# Fitting a nanobody to an exposed β-sheet

Leucine and phenylalanine side chains on an exposed β-sheet offer a binder greasy surfaces to cover, while the sheet's backbone offers hydrogen bonds that demand precise geometry. How can one binder satisfy both? That is the problem posed by this site on a DUF4102 domain-containing protein from Rhodospirillales. Every structure here is computed, and every verdict on binding comes from a predicted score for the interface, with no measurement behind it.

Target sequence: MATSITISTQRYERIFGRKPQGFGLWYFQFPGGRVFTHLGFYAAASQAATDHAHAIRCCMPLLIQVSA

Starting nanobody: QVQLQESGGGLVQPGGSLRLSCAASGRTENIYAMSWFRQAPGKEREFVATAFTRGGRTFYADSVQGRFTVSRDNAKNTVYLQMNSLKPEDTAVYYCAIIKRYSDGPQEVYWGQGTQVTVSS

The two are predicted to dock like this:
């Protein structure tokens, strides 16, 4: 079975009232408290966080929370 | 580790100008970008401008495009923010940030202490 990765924007949307977009410094909180940080457009940051999630391999679905 | 010192903030009238400086010292290897952020009271910190290390590339938030200019002196590891045509909404604490990148993984971010800019008549 392929491991699924989900990036949740719910926490970000609750705090900021909008979907993440644009250029900025993006933080992605992984299970266990690790934070992935990326300066850039959100789409590029989201992809980088996804690539990192694949690199750390997990046997369970990953839920990643976006903050900024 | 890298250390940051901002300077140049102050009080200025609308339409005025200020120039901020941020000098990096200590461990300055692998700097990917030197950037400016700002935080107004009661608001979240927001991106202002960045100067990437490679290619002389710069990028600006829409709200400052055309009014602010970011530049670097690579020999001094110093980034500048020239702020022209200042408006009351530019009032904030301005933070310098150093972004380091060693590989395609997470970036490391180091923050200065901030310098106050107040635009008021």
């Amino acid at each position: 079975m392929a491991t699924s990765i989900t990036i949740s924007t719910q926490r970000y949307e609750r705090i900021f009232g909008r979907k993440p977009q644009g250029f900025g410094l993006w933080y992605f909180q992984f299970p266990g408290g690790r934070v992935f940080t990326h300066l850039g457009f959100y789409a590029a940051a989201s992809q980088a966080a996804t690539d990192h999630a694949h690199a750390i391999r997990c046997c369970m679905p990953l839920l990643i929370q976006v903050s900024a | 580790q890298v250390q940051l010192q901002e300077s140049g903030g102050g009080l200025v009238q609308p339409g005025g100008s200020l120039r901020l400086s941020c000098a990096a010292s200590g461990r300055t290897e692998n700097i990917y970008a030197m950037s400016w952020f700002r935080q107004a009271p009661g608001k979240e910190r927001e991106f202002v401008a960045t100067a990437f290390t490679r290619g002389g590339r710069t990028f600006y938030a829409d709200s400052v495009q055309g009014r602010f200019t970011v530049s670097r002196d690579n020999a001094k590891n110093t980034v500048y923010l020239q702020m022209n045509s200042l408006k009351p909404e530019d009032t904030a604490v301005y933070y310098c940030a150093i972004i380091k990148r060693y590989s395609d993984g997470p970036q490391e971010v180091y923050w200065g202490q901030g310098t106050q800019v107040t635009v008021s008549s």

Numbering is sequential along each chain, without an antibody numbering scheme. The nanobody's framework and CDR2 cover the target's F16, F23, L25 and F41, while CDR3 runs along the target strand from F36 to L39. Each variant is compared with the baseline, the best design so far, and all substitutions are in the binder.

## I99→Y/P106→Q

In CDR3, I99 rests on the target's L39, and P106 on its F36 and H52. The variant is predicted to bind worse. Y99 also reaches target L25, but Q106 finds no steady partner, and binder Q107 loses its backbone hydrogen bond to target T37. The loop's hold on the strand has probably loosened.

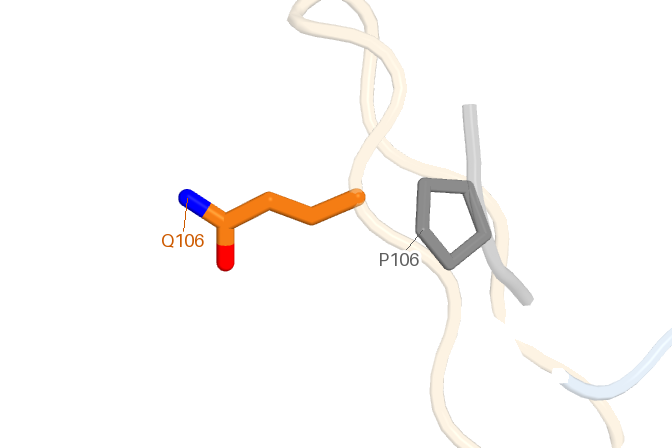
P106→Q, with the old binder overlaid on the new pose, the old side chain gray and the new orange; target residues, blue in close-ups, are too distant to appear. In every panel, a dashed line is a polar contact in that particular model; the discussion ignores those that don't recur across predictions.

## F59→I/Q107→L

F59 in CDR2 covers the target's F23 and F41. Q107 lies against target H38 and hydrogen-bonds to the backbone of T37 and L39. Predicted binding is about the same, so the baseline stays. L107 trades those bonds for packing along the same stretch, I59 keeps only F23, and binder F52 settles against L39 as P106 disengages. Gains and losses may cancel.

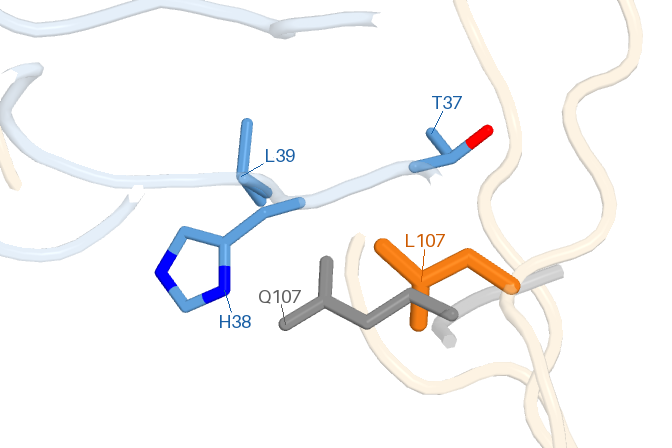
Q107→L beside target T37, H38 and L39.

## F59→L/P106→W

F59 starts on the target's F23 and F41, and P106 on its F36 and H52. The score hardly moves. L59 and W106 keep those partners and the tryptophan adds target R34, perhaps offset by the loss of binder Q107's backbone bond to T37.

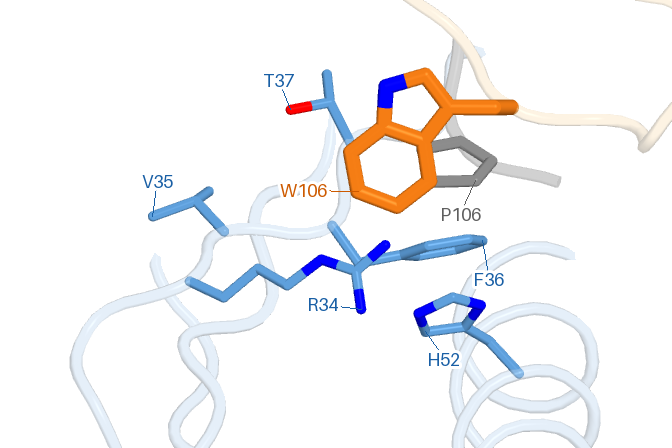
P106→W with target R34, F36 and H52.

## T50→L/G105→N

T50 in CDR2 sits against the target's F23, and G105 in CDR3 grazes its F36. The result is a large predicted loss, with no reliable pose. Leucine may crowd F23, though the asparagine could also be responsible.

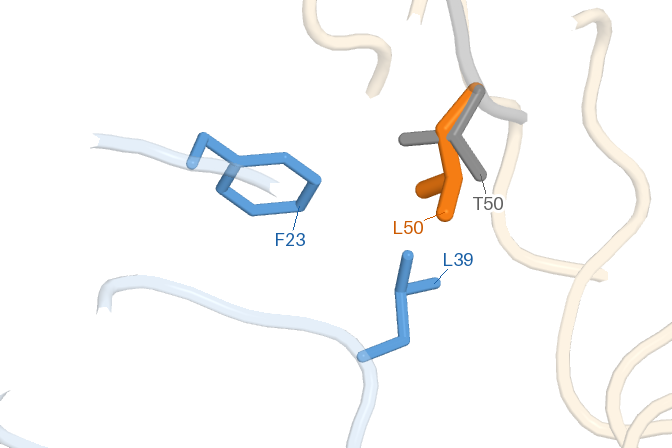
T50→L overlaid on the baseline pose, near target F23 and L39.

## A33→V/F59→L

A33 in CDR1 just brushes the target's L39, while F59 covers its F23 and F41. This pair is expected to hurt badly, and the model cannot place the binder confidently. Since F59→L was tolerated alongside W106, suspicion falls on valine's branched shape at position 33.

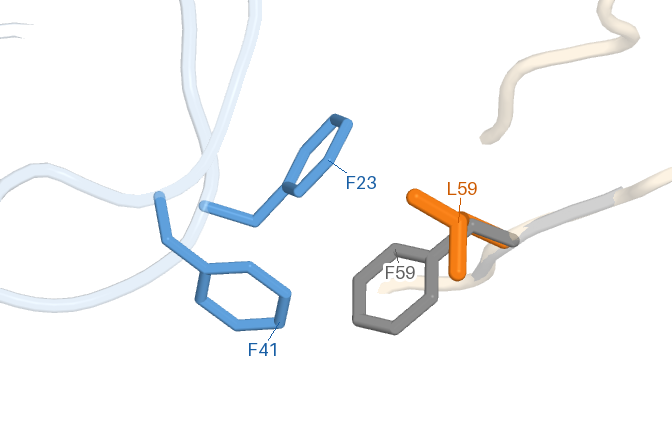
F59→L overlaid on the baseline pose, with target F23 and F41.

## T50→R/P106→L

T50 touches the target's F23, and P106 its F36 and H52. The variant is far inferior by the score and has no dependable pose. Both larger replacements for T50 have now accompanied steep drops, suggesting limited room, although neither was tested alone.

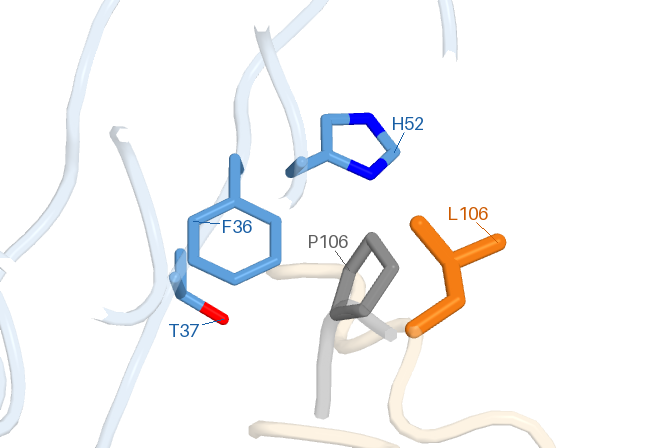
P106→L near target F36, T37 and H52.

## F52→L/Q107→L

The binder's F52, in CDR2, skims target F23 and L39, while Q107 hydrogen-bonds to the target strand. This variant is predicted to bind better and becomes the baseline.

The pose shifts. L107 packs along target T37, H38 and L39, and L52 only grazes L39. Binder Y32 and F47 gain target L39 and G24 respectively, while P106 and W111 lose their contacts. Q107→L brought no net gain with I59, so the smaller residue at 52 may help the binder reseat.

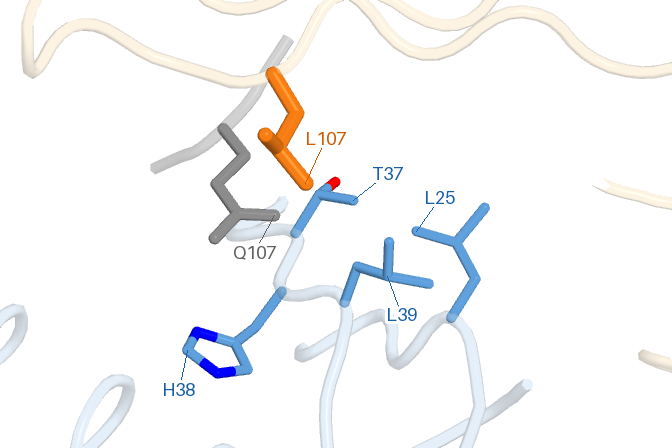
Q107→L with target L25, T37, H38 and L39.

## A33→W/L107→Y

A33 lies at the fringe of the target's L39, and L107 against its T37, H38 and L39. The pair brings a predicted loss. W33 reaches target F23 and L39, Y107 restores the backbone bond to T37, and the shifted pose pulls binder Y32 off L39. With so much gained, the contacts do not readily explain the drop.

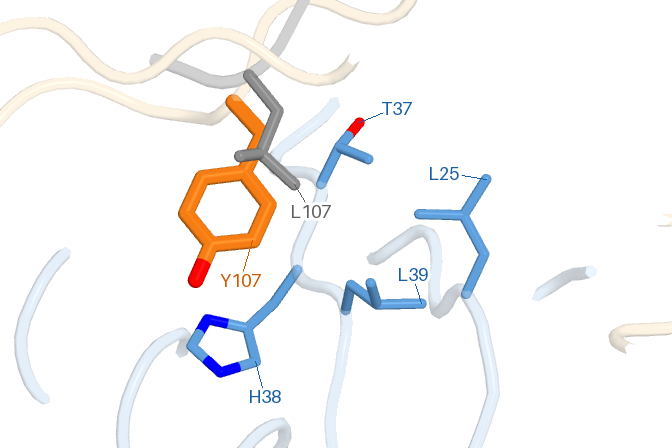
L107→Y with target L25, T37, H38 and L39.

## I99→L/L107→Q

Both I99 and L107 touch the target's L39. Binding is predicted to be far worse, and no convincing pose emerges. Glutamine served at 107 in the starting design, so the cause may be the altered branching at 99, or a poor match between Q107 and L52.

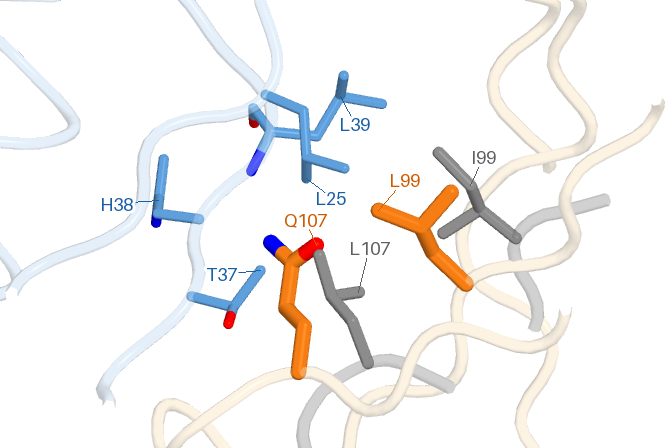
I99→L/L107→Q near target L25, T37, H38 and L39.

## Y32→F/V109→A

Y32 in CDR1 leans on the target's L39, and V109 in CDR3 on its L25. The variant is inferior by the score. F32 keeps its contact, but A109 scarcely reaches target L25 and Y27, and binder I99 leaves L39. Thinner hydrophobic cover is the likely cost.

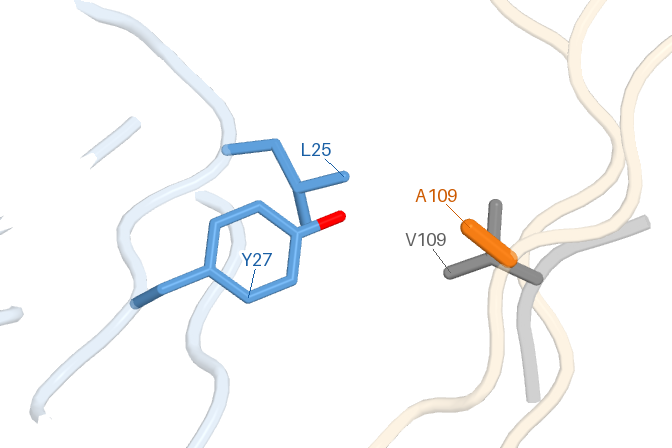
V109→A beside target L25 and Y27.

## F59→V/V109→D

F59 covers the target's F23 and F41, and V109 its L25. A large predicted loss follows, leaving the pose uncertain. Valine may be too short to span the rings, and aspartate against leucine would shed water without gaining a polar partner.

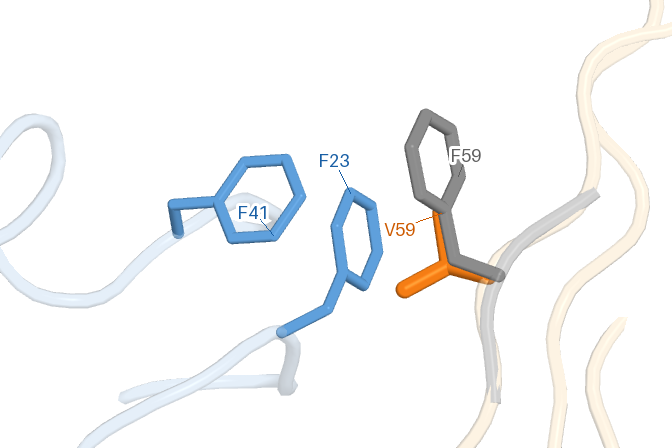
F59→V overlaid on the baseline pose, with target F23 and F41.

## I99→E/L107→Q

I99 and L107 flank the target's L39. These substitutions are expected to hurt severely, and no trustworthy pose remains. Glutamate is a poor match for leucine, but the earlier steep drop with L99 also included Q107, so their effects cannot be separated.

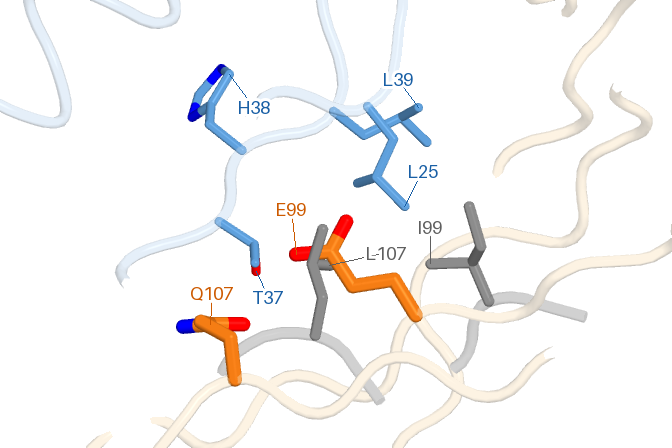
I99→E/L107→Q near target L25, T37, H38 and L39.

## P106→R/L107→D

P106 has no steady partner in this baseline, while L107 lies along the target's T37, H38 and L39. The pair delivers a large predicted gain and is carried forward.

In the shifted pose, R106 rests on target F36, and D107 hydrogen-bonds to the backbone of T37 and L39. Binder Y32 leaves L39, but the unchanged R101 now hydrogen-bonds to target H38 and the L39 backbone. The pair plausibly aligns CDR3 with the strand, letting several polar groups find partners at once.

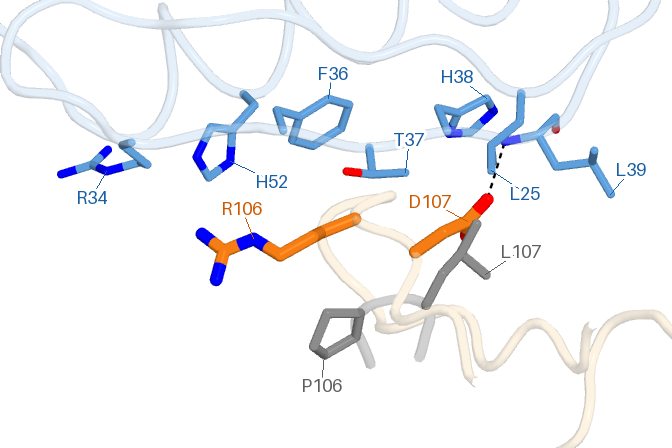
P106→R/L107→D with target R34, F36, T37, H38 and L39.

## L52→I/R106→E

The binder's L52 now lacks a steady contact, and R106 lies on target F36. Predicted binding is essentially unchanged, and the baseline stands. I52 remains unengaged, while E106 keeps F36 and forms a salt bridge with target R34. Positive charge at 106 therefore seems dispensable.

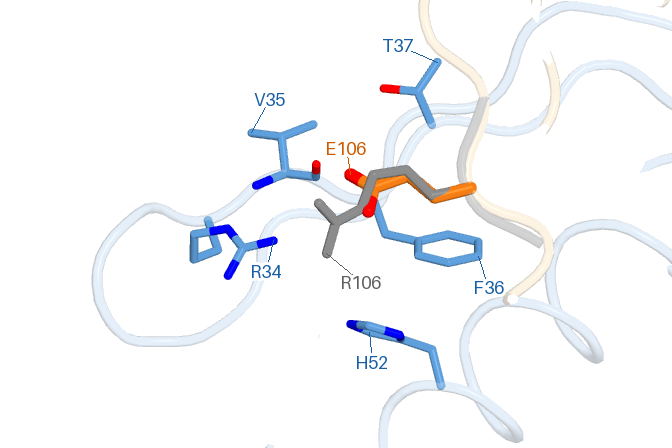
R106→E with target R34, F36 and H52.

## S35→Q/R106→N

S35 in CDR1 barely reaches the target's L39, and R106 rests on its F36. The variant is predicted to bind much worse, with no well-defined pose. Glutamine may crowd the area around L39, or asparagine may cover F36 poorly.

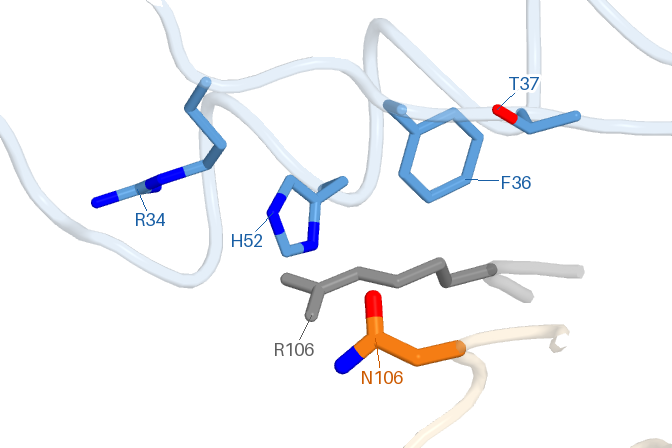
R106→N overlaid on the baseline pose, near target R34, F36 and H52.

## D104→K/V109→I

D104 in CDR3 brushes the target's F36 and H52, while V109 sits on its L25. By the score, this is a draw. K104 stays peripheral, and I109 keeps L25 and adds target T37. That addition may be offset as binder R101 and D107 lose packing against H38 and T37, respectively.

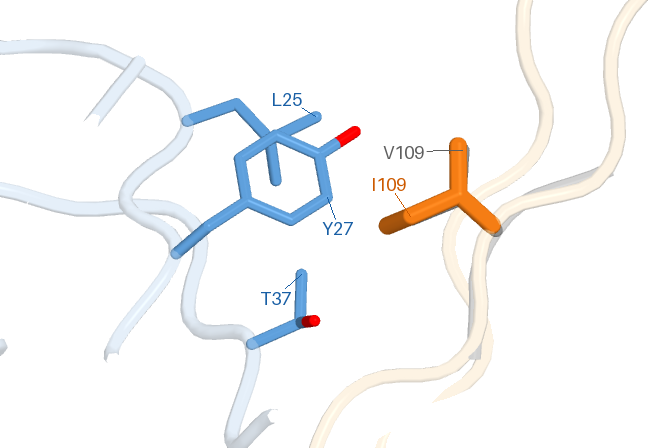
V109→I with target L25, Y27 and T37.

## F59→L/G105→R

F59 covers the target's F23 and F41, and G105's backbone hydrogen-bonds to its H38. The predicted effect is neutral, so neither is kept. L59 and R105 preserve those interactions, and the arginine adds packing on target H38, A48 and D51, plus a salt bridge to D51. Binder R101 and D107 again lose some packing, possibly cancelling the benefit.

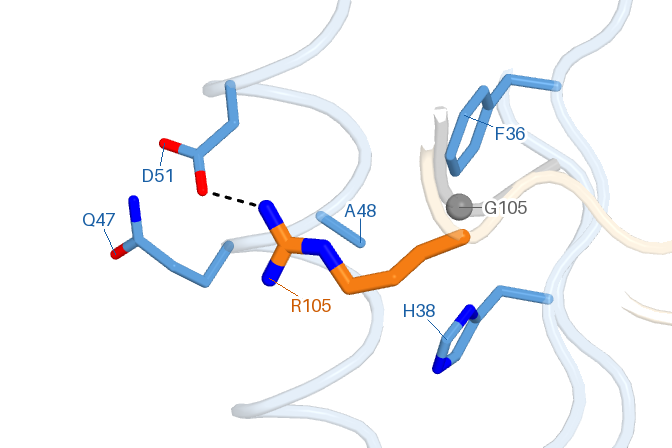
G105→R with target H38, A48 and D51.

## What this target wants

The best design carries F52→L/P106→R/Q107→D. It has a confidently modelled interface and is predicted to bind far better than the start.

Final nanobody: QVQLQESGGGLVQPGGSLRLSCAASGRTENIYAMSWFRQAPGKEREFVATALTRGGRTFYADSVQGRFTVSRDNAKNTVYLQMNSLKPEDTAVYYCAIIKRYSDGRDEVYWGQGTQVTVSS

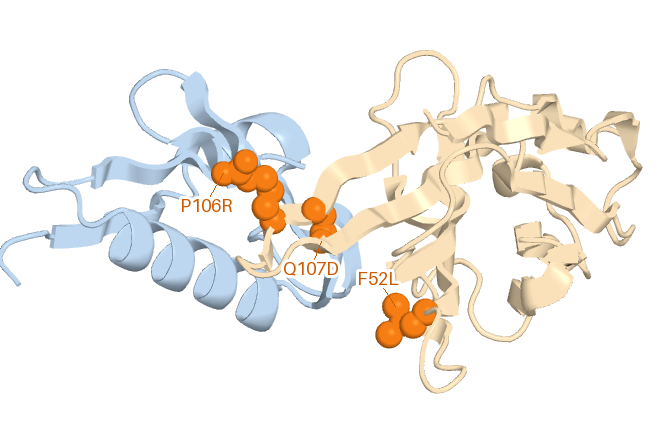
The final complex, with the target pale blue, the binder pale orange and the side chains that differ from the start as orange spheres.

The predictions favor hydrophobic cover over the sheet. Binder F37, V109 and W111 meet target L25; F47, T50 and F59 meet F23; and I99 meets L39. At the margin, binder E44 lies against target I15 and F16. Phenylalanine or leucine suits position 59, and valine or isoleucine suits 109.

Along the target's T37 to L39, they favor hydrogen bonds from binder R101, the backbone at 105 and a short, polar D107. Position 106 accepts arginine or glutamate, both long enough to lie on target F36. Additional salt bridges at the rim bring no net predicted gain.

The predictions argue against enlarging binder A33, S35 or T50, replacing I99, and shrinking V109 or making it acidic. Each substitution was tested with a partner, so these cautions remain inferences.